# A helical minibinder against NADH dehydrogenase (ubiquinone)

The starting design was a 73-residue minibinder that rested its second and third helices against a largely helical site on its target, an NADH dehydrogenase (ubiquinone) sequence from the PX clade.

Target: MAFRATQAVRMVVKKTSTGLVGLAVDVNARANFIALQKQILEKIKVIPDHAQYRKDVEAISGYRLKVATETEDEETIEDEINHGQLEELLVDGKNELKLIDKYAEWRLWEAVDELNKADPERQEA

Starting design: GEEEEEEKELEKTVKKLMKKLRGKIDDKKVLYDRVMVGSIRIKLLKKEIPNFPKLLIKYIKKVAKELEEEEEQ

In silico complex, binder last:
């Protein structure tokens, strides 16, 4: 006679405000965050794999993708990453896409190589 | 002018990042890359600065030399 109430479609109550001016709640924050990390991990490939910036982006976005993929609860994701709300991390990731473009346009891995060669401590080593 | 003030702020940013990171990062290639990226994140994404890559390279060279000379005293 009793049946189990399946809550497969139950919505978890999400916050009504981020508390930050100009930053609205994203009701699909987790899904959008996962998609953004995948987009970052694809876009970074325009930068050579020996560039430290590429290594750093792959490490950070790879970790964030892993956490968000393995965890359904947005508050738990935010706590594990410990770098603000998902809506803030979405803004950060969109800005990272722009930074990737500039780093690649200016070929900054070459500038880093030249700075390293000209370093006073490494001159004539 | 506003351009001169923005350039001074860029040099200050480079110096702050270099001082913060050089004590934690032994590999100079890693250090310069992260100072460069950090400076872009702070300055470029807030404001567009003309000739930014040339200025950034100039200030990283200048600051690196200044900090090395201070250590030799």
């Amino acid at each position: 006679m009793a049946f189990r109430a399946t809550q497969a479609v139950r919505m978890v109550v999400k916050k009504t405000s981020t508390g930050l001016v100009g930053l609205a709640v994203d009701v699909n924050a987790r899904a959008n965050f996962i998609a953004l990390q995948k987009q970052i991990l694809e876009k970074i490939k325009v930068i050579p794999d020996h560039a430290q910036y590429r290594k750093d982006v792959e490490a950070i976005s790879g970790y964030r993708l892993k956490v968000a993929t393995e965890t359904e609860d947005e508050e738990t994701i935010e706590d594990e990453i410990n770098h603000g709300q998902l809506e803030e991390l979405l803004v950060d990731g969109k800005n990272e896409l722009k930074l990737i473009d500039k780093y690649a346009e200016w070929r900054l891995w070459e500038a880093v190589d030249e700075l390293n060669k000209a370093d006073p401590e490494r001159q004539e080593a | 002018g506003e351009e001169e003030e923005e350039e001074k702020e860029l040099e200050k940013t480079v110096k702050k990042l270099m001082k913060k990171l050089r004590g934690k990062i032994d590999d100079k290639k890693v250090l310069y890359d992260r100072v460069m990226v950090g400076s872009i994140r702070i300055k470029l994404l807030k404001k567009e600065i003309p000739n930014f890559p040339k200025l950034l390279i100039k200030y990283i060279k200048k600051v690196a030399k200044e900090l090395e000379e201070e250590e030799e005293q």

On binder helix 2, D33 hydrogen-bonded to the backbone of target Y53 and to target Y103, while M36, V37 and I40 covered a hydrophobic patch that included target L99, L108 and V112. Binder K28, K29, R34 and R41 formed salt bridges with target E121, D113, D56 and E96, respectively. Helix 3 lay against target W106, A111 and L115.

Every structure and binding outcome described here came from computation, with no experimental measurement behind it. At each step, a script made replacements in the best binder so far, called the working design.

## Helix 2 and its neighbors

In step 1, the sequence containing K28G, I40A and E68D was predicted to bind far more loosely. No reliable pose emerged. Glycine could not have kept the salt bridge to target E121, and alanine offered much less surface to target L99 than isoleucine had, but the effects could not be separated.

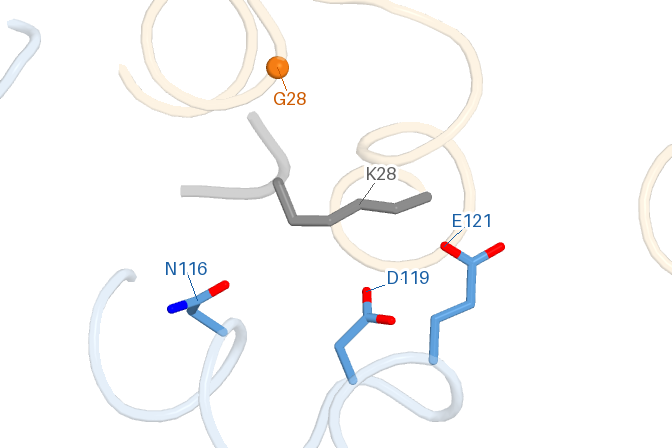
K28G near target N116, D119 and E121, overlaid on the earlier pose, with the old side chain gray, the new one orange and target residues blue. These views use one predicted model apiece and draw its polar contacts as dashes; the description keeps to bonds found in a majority of the models.

In step 2, D33M, L44Y and P53I were predicted to weaken binding greatly, leaving the binder's placement uncertain. Methionine could not have reproduced the hydrogen bonds of D33, a plausible cause, although the residues touching target K102 and W106 had changed as well.

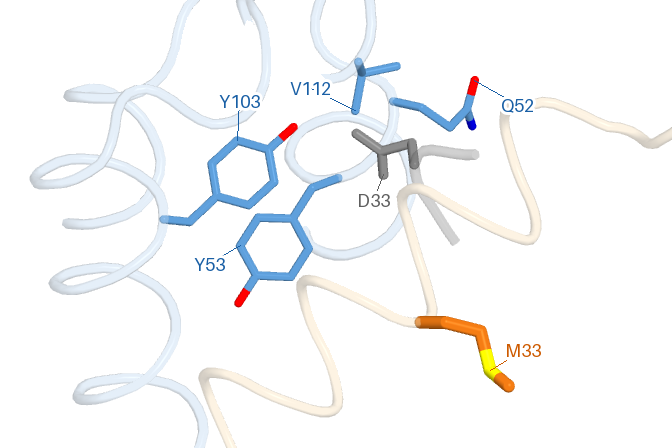
D33M overlaid on the earlier pose, with target Q52, Y53, Y103 and V112.

The variant in step 3, carrying R41I, L45Y and E71Q, was modelled as a much worse binder than the working design and had no dependable pose. Arginine had both paired with target E96 and packed on target L99; isoleucine could offer only packing. Tyrosine also added bulk beside target N95, whereas binder E71 had made no steady contact.

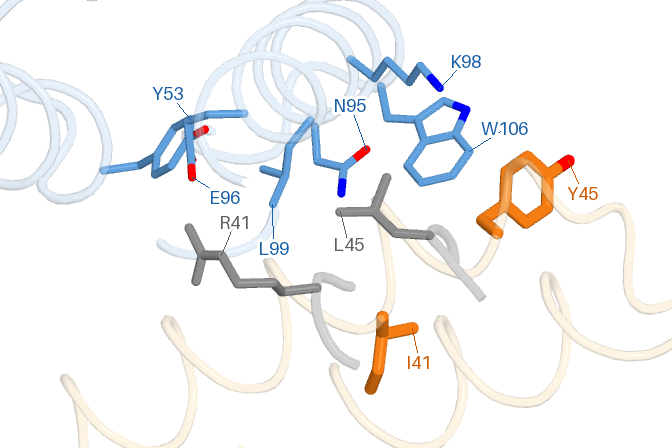
L45Y and R41I overlaid on the earlier pose, with target N95, E96, K98 and L99.

Step 4 combined K28E, R41I and E68P, which made the predicted interaction far weaker. The complex was again poorly defined. Besides removing the charge at binder position 41, this set put an acid near target D119 and E121 and a proline within helix 3. Any of these could have been costly.

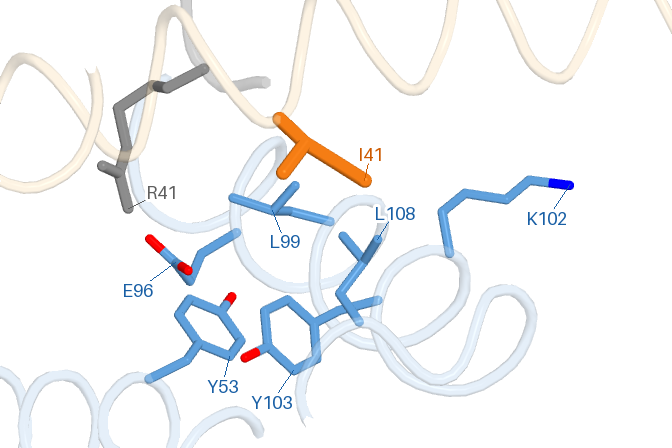
R41I with target Y53, E96, L99 and Y103.

With R34F and V37M in step 5, computed affinity fell sharply and the binder could not be placed with confidence. Phenylalanine had no charge to pair with target D56, and methionine may have been too long for the space among target Y53, L99 and Y103. The starting design remained the working design.

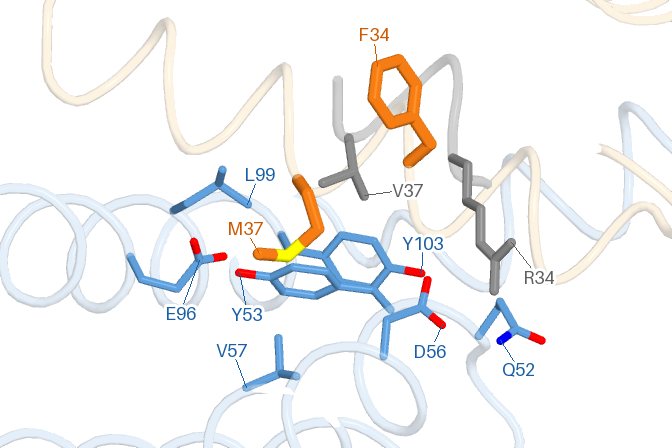
V37M and R34F overlaid on the earlier pose, with target Y53, D56, L99 and Y103.

## Around target L99, W106 and L108

In step 6, the variant with K28P and M36I was predicted to be affinity-enhancing, and it became the working design. Proline kept the packing on target D119 without the salt bridge to E121. Isoleucine touched target L108 but no longer A111 or V112, while binder K61 gained a salt bridge with target E114. These exchanges did not clearly explain the gain. Proline often suits the first turn of a helix and may have helped there, but neither replacement was tested alone.

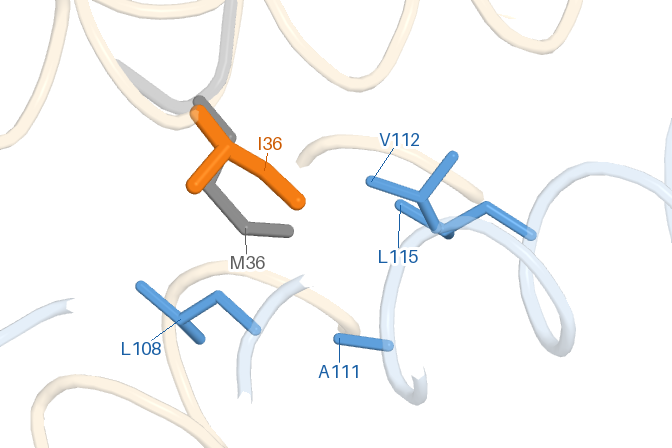
M36I with target L108, A111, V112 and L115.

The sequence containing only I40T, in step 7, was expected to bind much more loosely and yielded no trustworthy pose. In the working design, I40 packed on target L99 and W106. Threonine is similarly branched but smaller and polar, so this patch appeared to need a substantial nonpolar side chain.

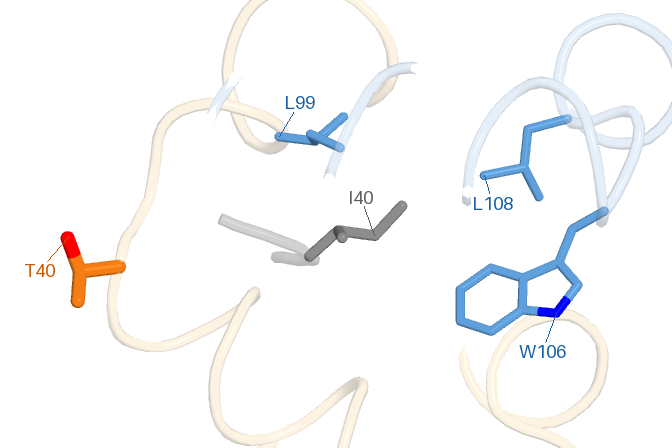
I40T overlaid on the earlier pose, with target L99, W106 and L108.

In step 8, P53K was predicted to leave binding about the same. Like proline, lysine packed on target W106, and it added packing on L108 and a hydrogen bond to the W106 backbone. Binder K61 meanwhile lost its packing on target E114. The extra contacts brought no net benefit, and the replacement was not kept.

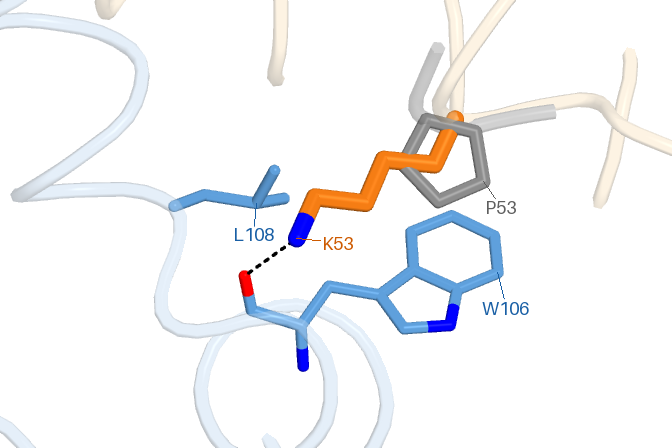
P53K with target W106 and L108.

Step 9 paired G23N with P53K, giving a predicted binder about as good as the working design, which stayed in place. Binder position 23, on helix 1, had no steady contact before or after. Lysine again reached the backbone of target W106 and packed on L108.

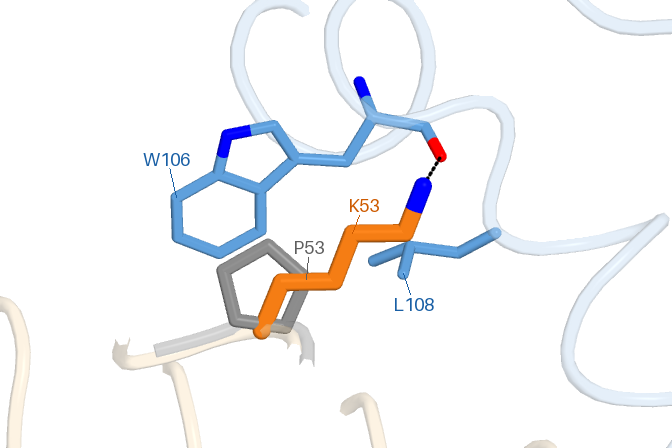
P53K beside target W106 and L108.

Relative to the working design, I40T with P53K in step 10 made the modelled interaction far weaker, with no settled pose. Since P53K alone had been neutral and I40T alone damaging, the likely cause was the loss of isoleucine against target L99 and W106.

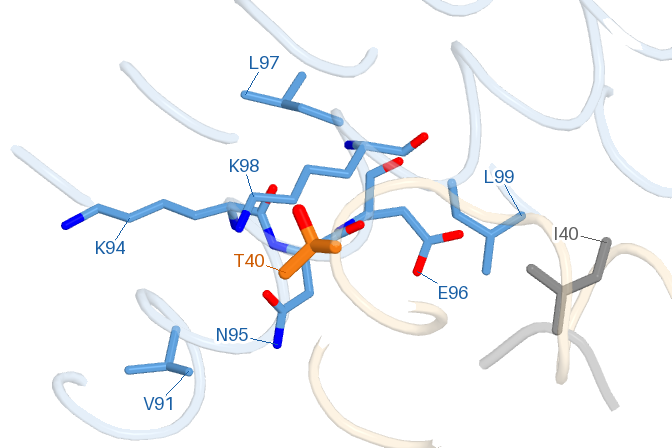
I40T overlaid on the earlier pose, with target N95, E96, K98 and L99.

With S39T, L45G and P53K in step 11, predicted affinity rose, and all three were carried forward. Binder K53 now hydrogen-bonded to the backbones of target W106 and R107, packed on W106, L108 and A111, and formed a salt bridge with E110. Position 39 remained out of contact. Glycine gave up the packing on target N95, which binder L44 took over, and binder I40 gained target Y103 and L108. Because P53K alone had been neutral, the gain seemed to need at least one of its companions, perhaps through a more accommodating loop.

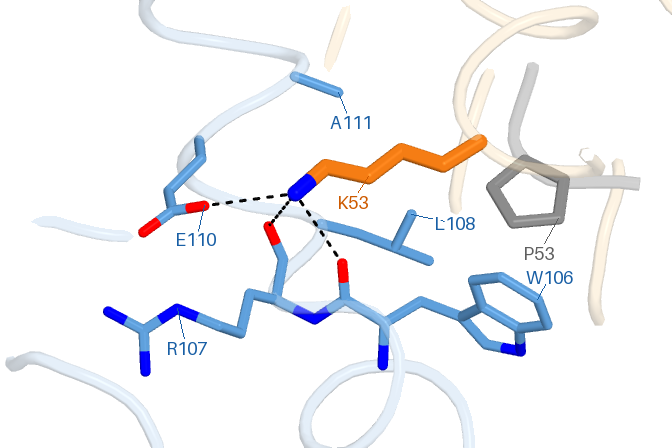
P53K with target W106, R107, L108, E110 and A111.

In step 12, the variant with V37A and K53L was computed to be roughly affinity-preserving and was not adopted. Alanine kept target Y53 but lost Y103. Leucine packed only on target W106, without lysine's hydrogen bonds or salt bridge, suggesting that those polar contacts were dispensable.

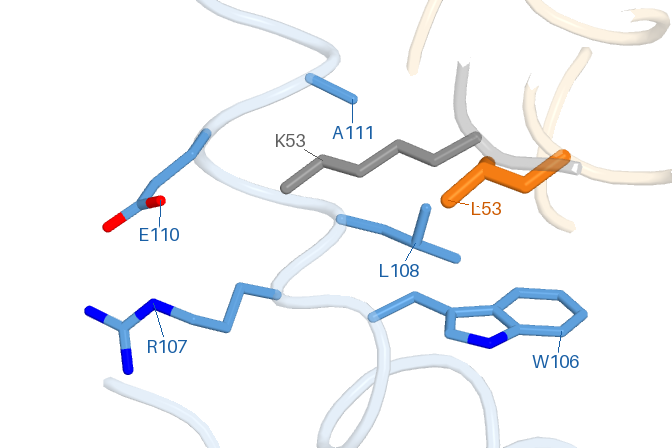
K53L with target W106, R107, L108, E110 and A111.

## The target's tyrosines and the helix 3 face

The sequence containing D33V, I40F and I60F, in step 13, was predicted to bind far more loosely, and its position on the target was unresolved. Valine could not have made the hydrogen bonds to target Y53 and Y103. The phenylalanines preserved hydrophobicity but may have crowded target L99 and L115.

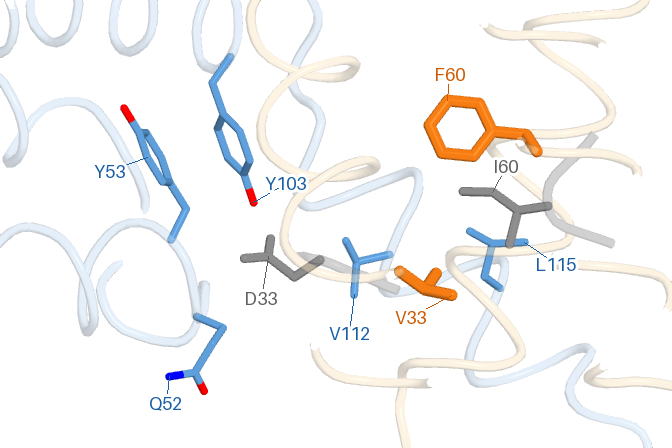
D33V and I60F overlaid on the earlier pose, with target Y53, Y103, V112 and L115.

In step 14, E68Q was predicted to leave binding essentially unchanged and was not retained. Glutamate had sat near the like charge of target E121; glutamine packed on target P120 and E121 and hydrogen-bonded to E124. Binder K53, however, lost its salt bridge with target E110. Relieving a repulsion at this probably exposed edge seemed to count for little.

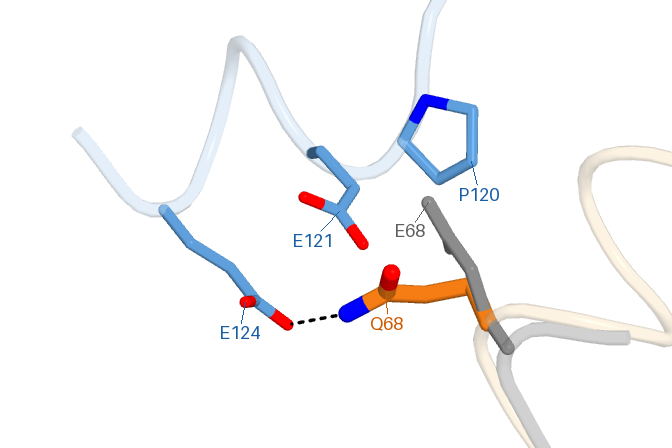
E68Q with target P120, E121 and E124.

The K29E, D33E and V37D variant of step 15 was modelled as a far worse binder than the working design. Binder E29 packed more closely on target V112 and N116 than lysine had. E33 kept its charge but lost the hydrogen bonds to target Y53 and Y103, suggesting that side-chain length mattered. D37 only grazed target Y53 and L99, bringing a charge to a hydrophobic spot. No single replacement could be blamed.

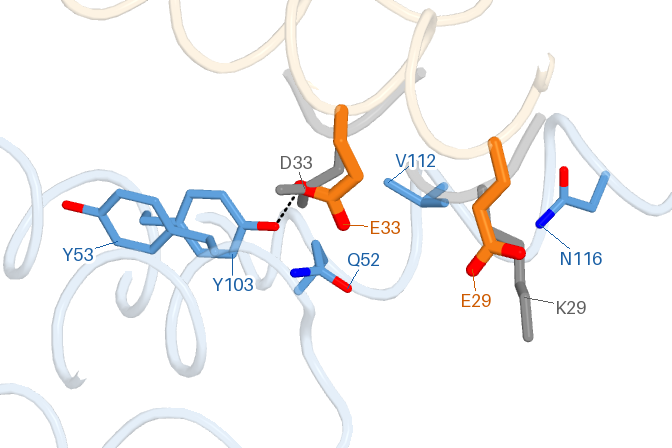
D33E and K29E with target Q52, Y53, Y103, V112 and N116.

In step 16, V37T and K53R made the predicted interaction neither clearly stronger nor weaker, so the working design stood. Threonine, close to valine in shape, kept the packing on target Y53 and Y103. Arginine preserved the backbone hydrogen bonds to target W106 and R107 but lost L108, A111 and E110.

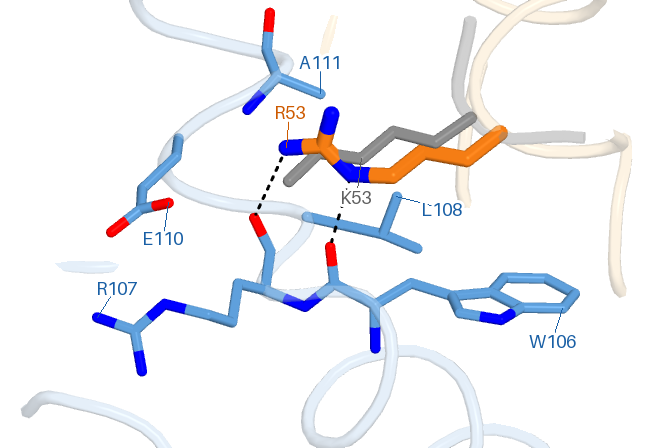
K53R with target W106, R107, L108, E110 and A111.

## The loop and the adjoining helices

With E48F in step 17, computed affinity rose, and the variant became the working design. Glutamate in this binder loop had formed a salt bridge with target K102. Phenylalanine instead packed on both K102 and W106, and binder I40 shifted from target Y103 and L108 toward W106. Covering the tryptophan and the lysine's hydrocarbon stem was apparently worth more than the ion pair.

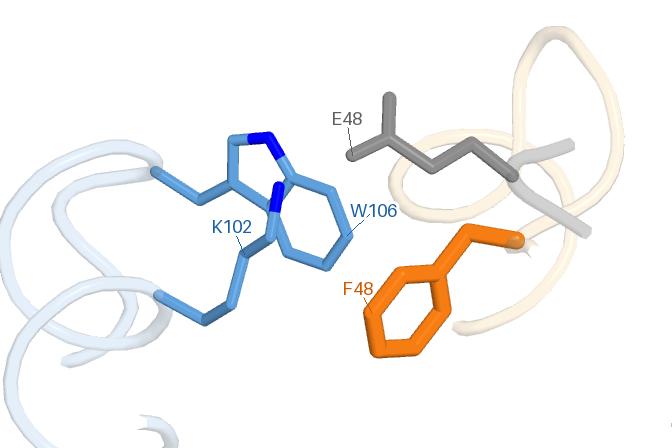
E48F with target K102 and W106.

In step 18, I60D was predicted to be strongly affinity-lowering. Isoleucine had packed on target L115, whereas aspartate paired with target R122 in a shifted pose. Binder P28 lost target D119, K29 its salt bridge with D113, and Y32 its packing on N116. The new ion pair seemed a poor substitute for the hydrophobic contact.

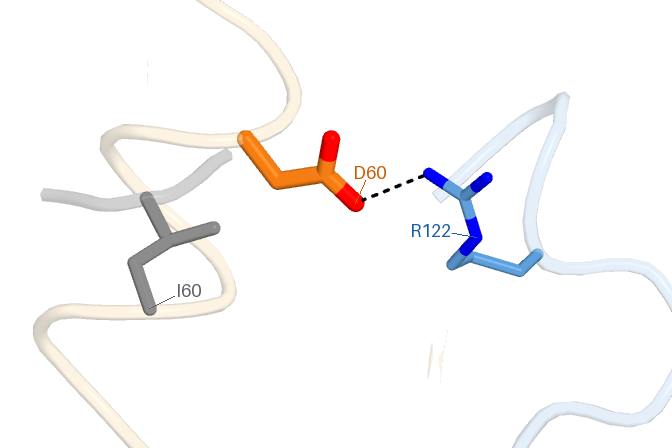
I60D with target R122, the old binder overlaid on the new pose.

The sequence containing D33K, R34Y and L44F, in step 19, was expected to bind much more loosely. Binder K33 formed a salt bridge with target D56 but lacked aspartate's hydrogen bonds, and Y34 lost arginine's pairing with D56 without finding another partner. F44 kept target K98 but not N95. Trading a like-charge neighbor for a salt bridge was not enough to offset these combined changes.

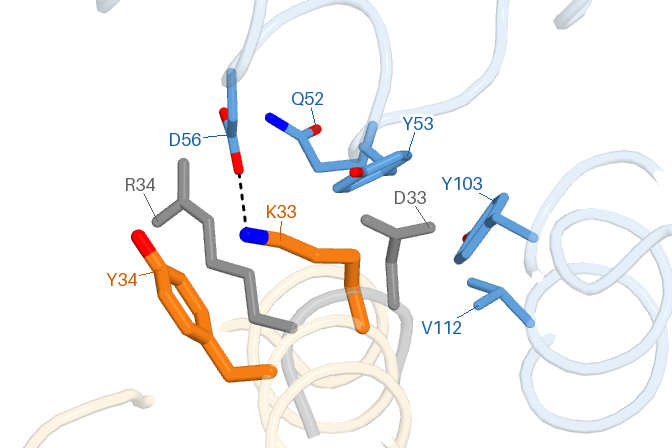
D33K and R34Y with target Q52, Y53, D56, Y103 and V112.

## What the target wants from a binder

The best design was that of step 17, carrying K28P, M36I, S39T, L45G, E48F and P53K. It had a confidently modelled interface and was predicted to bind far better than the starting design.

Final design: GEEEEEEKELEKTVKKLMKKLRGKIDDPKVLYDRVIVGTIRIKLGKKFIPNFKKLLIKYIKKVAKELEEEEEQ

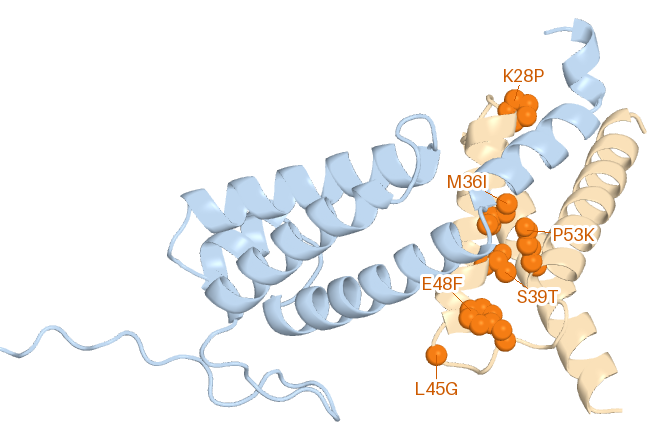
The whole final complex, with the target pale blue, the binder pale orange and side chains that differ from the start as orange spheres.

The predictions favored nonpolar packing at three binder positions: isoleucine at 40 against target L99 and W106, isoleucine at 60 against target L115, and phenylalanine at 48 against target K102 and W106. Single replacements supported each of these, and argued against threonine at 40 or aspartate at 60.

They also favored keeping binder D33, hydrogen-bonded to target Y53 and Y103, and the arginines at 34 and 41 opposite target D56 and E96. Every variant that altered these fared much worse, although always alongside other replacements. Binder position 37 appeared to suit a small, uncharged side chain, while positions 53 and 68 allowed more freedom. P28, I36, T39 and G45 arrived in favorable combinations, so their individual worth remained unknown.

Above all, the predictions favored covering the target's hydrophobic surface while preserving the hydrogen bonds of binder D33, and disfavored giving up either for a new salt bridge.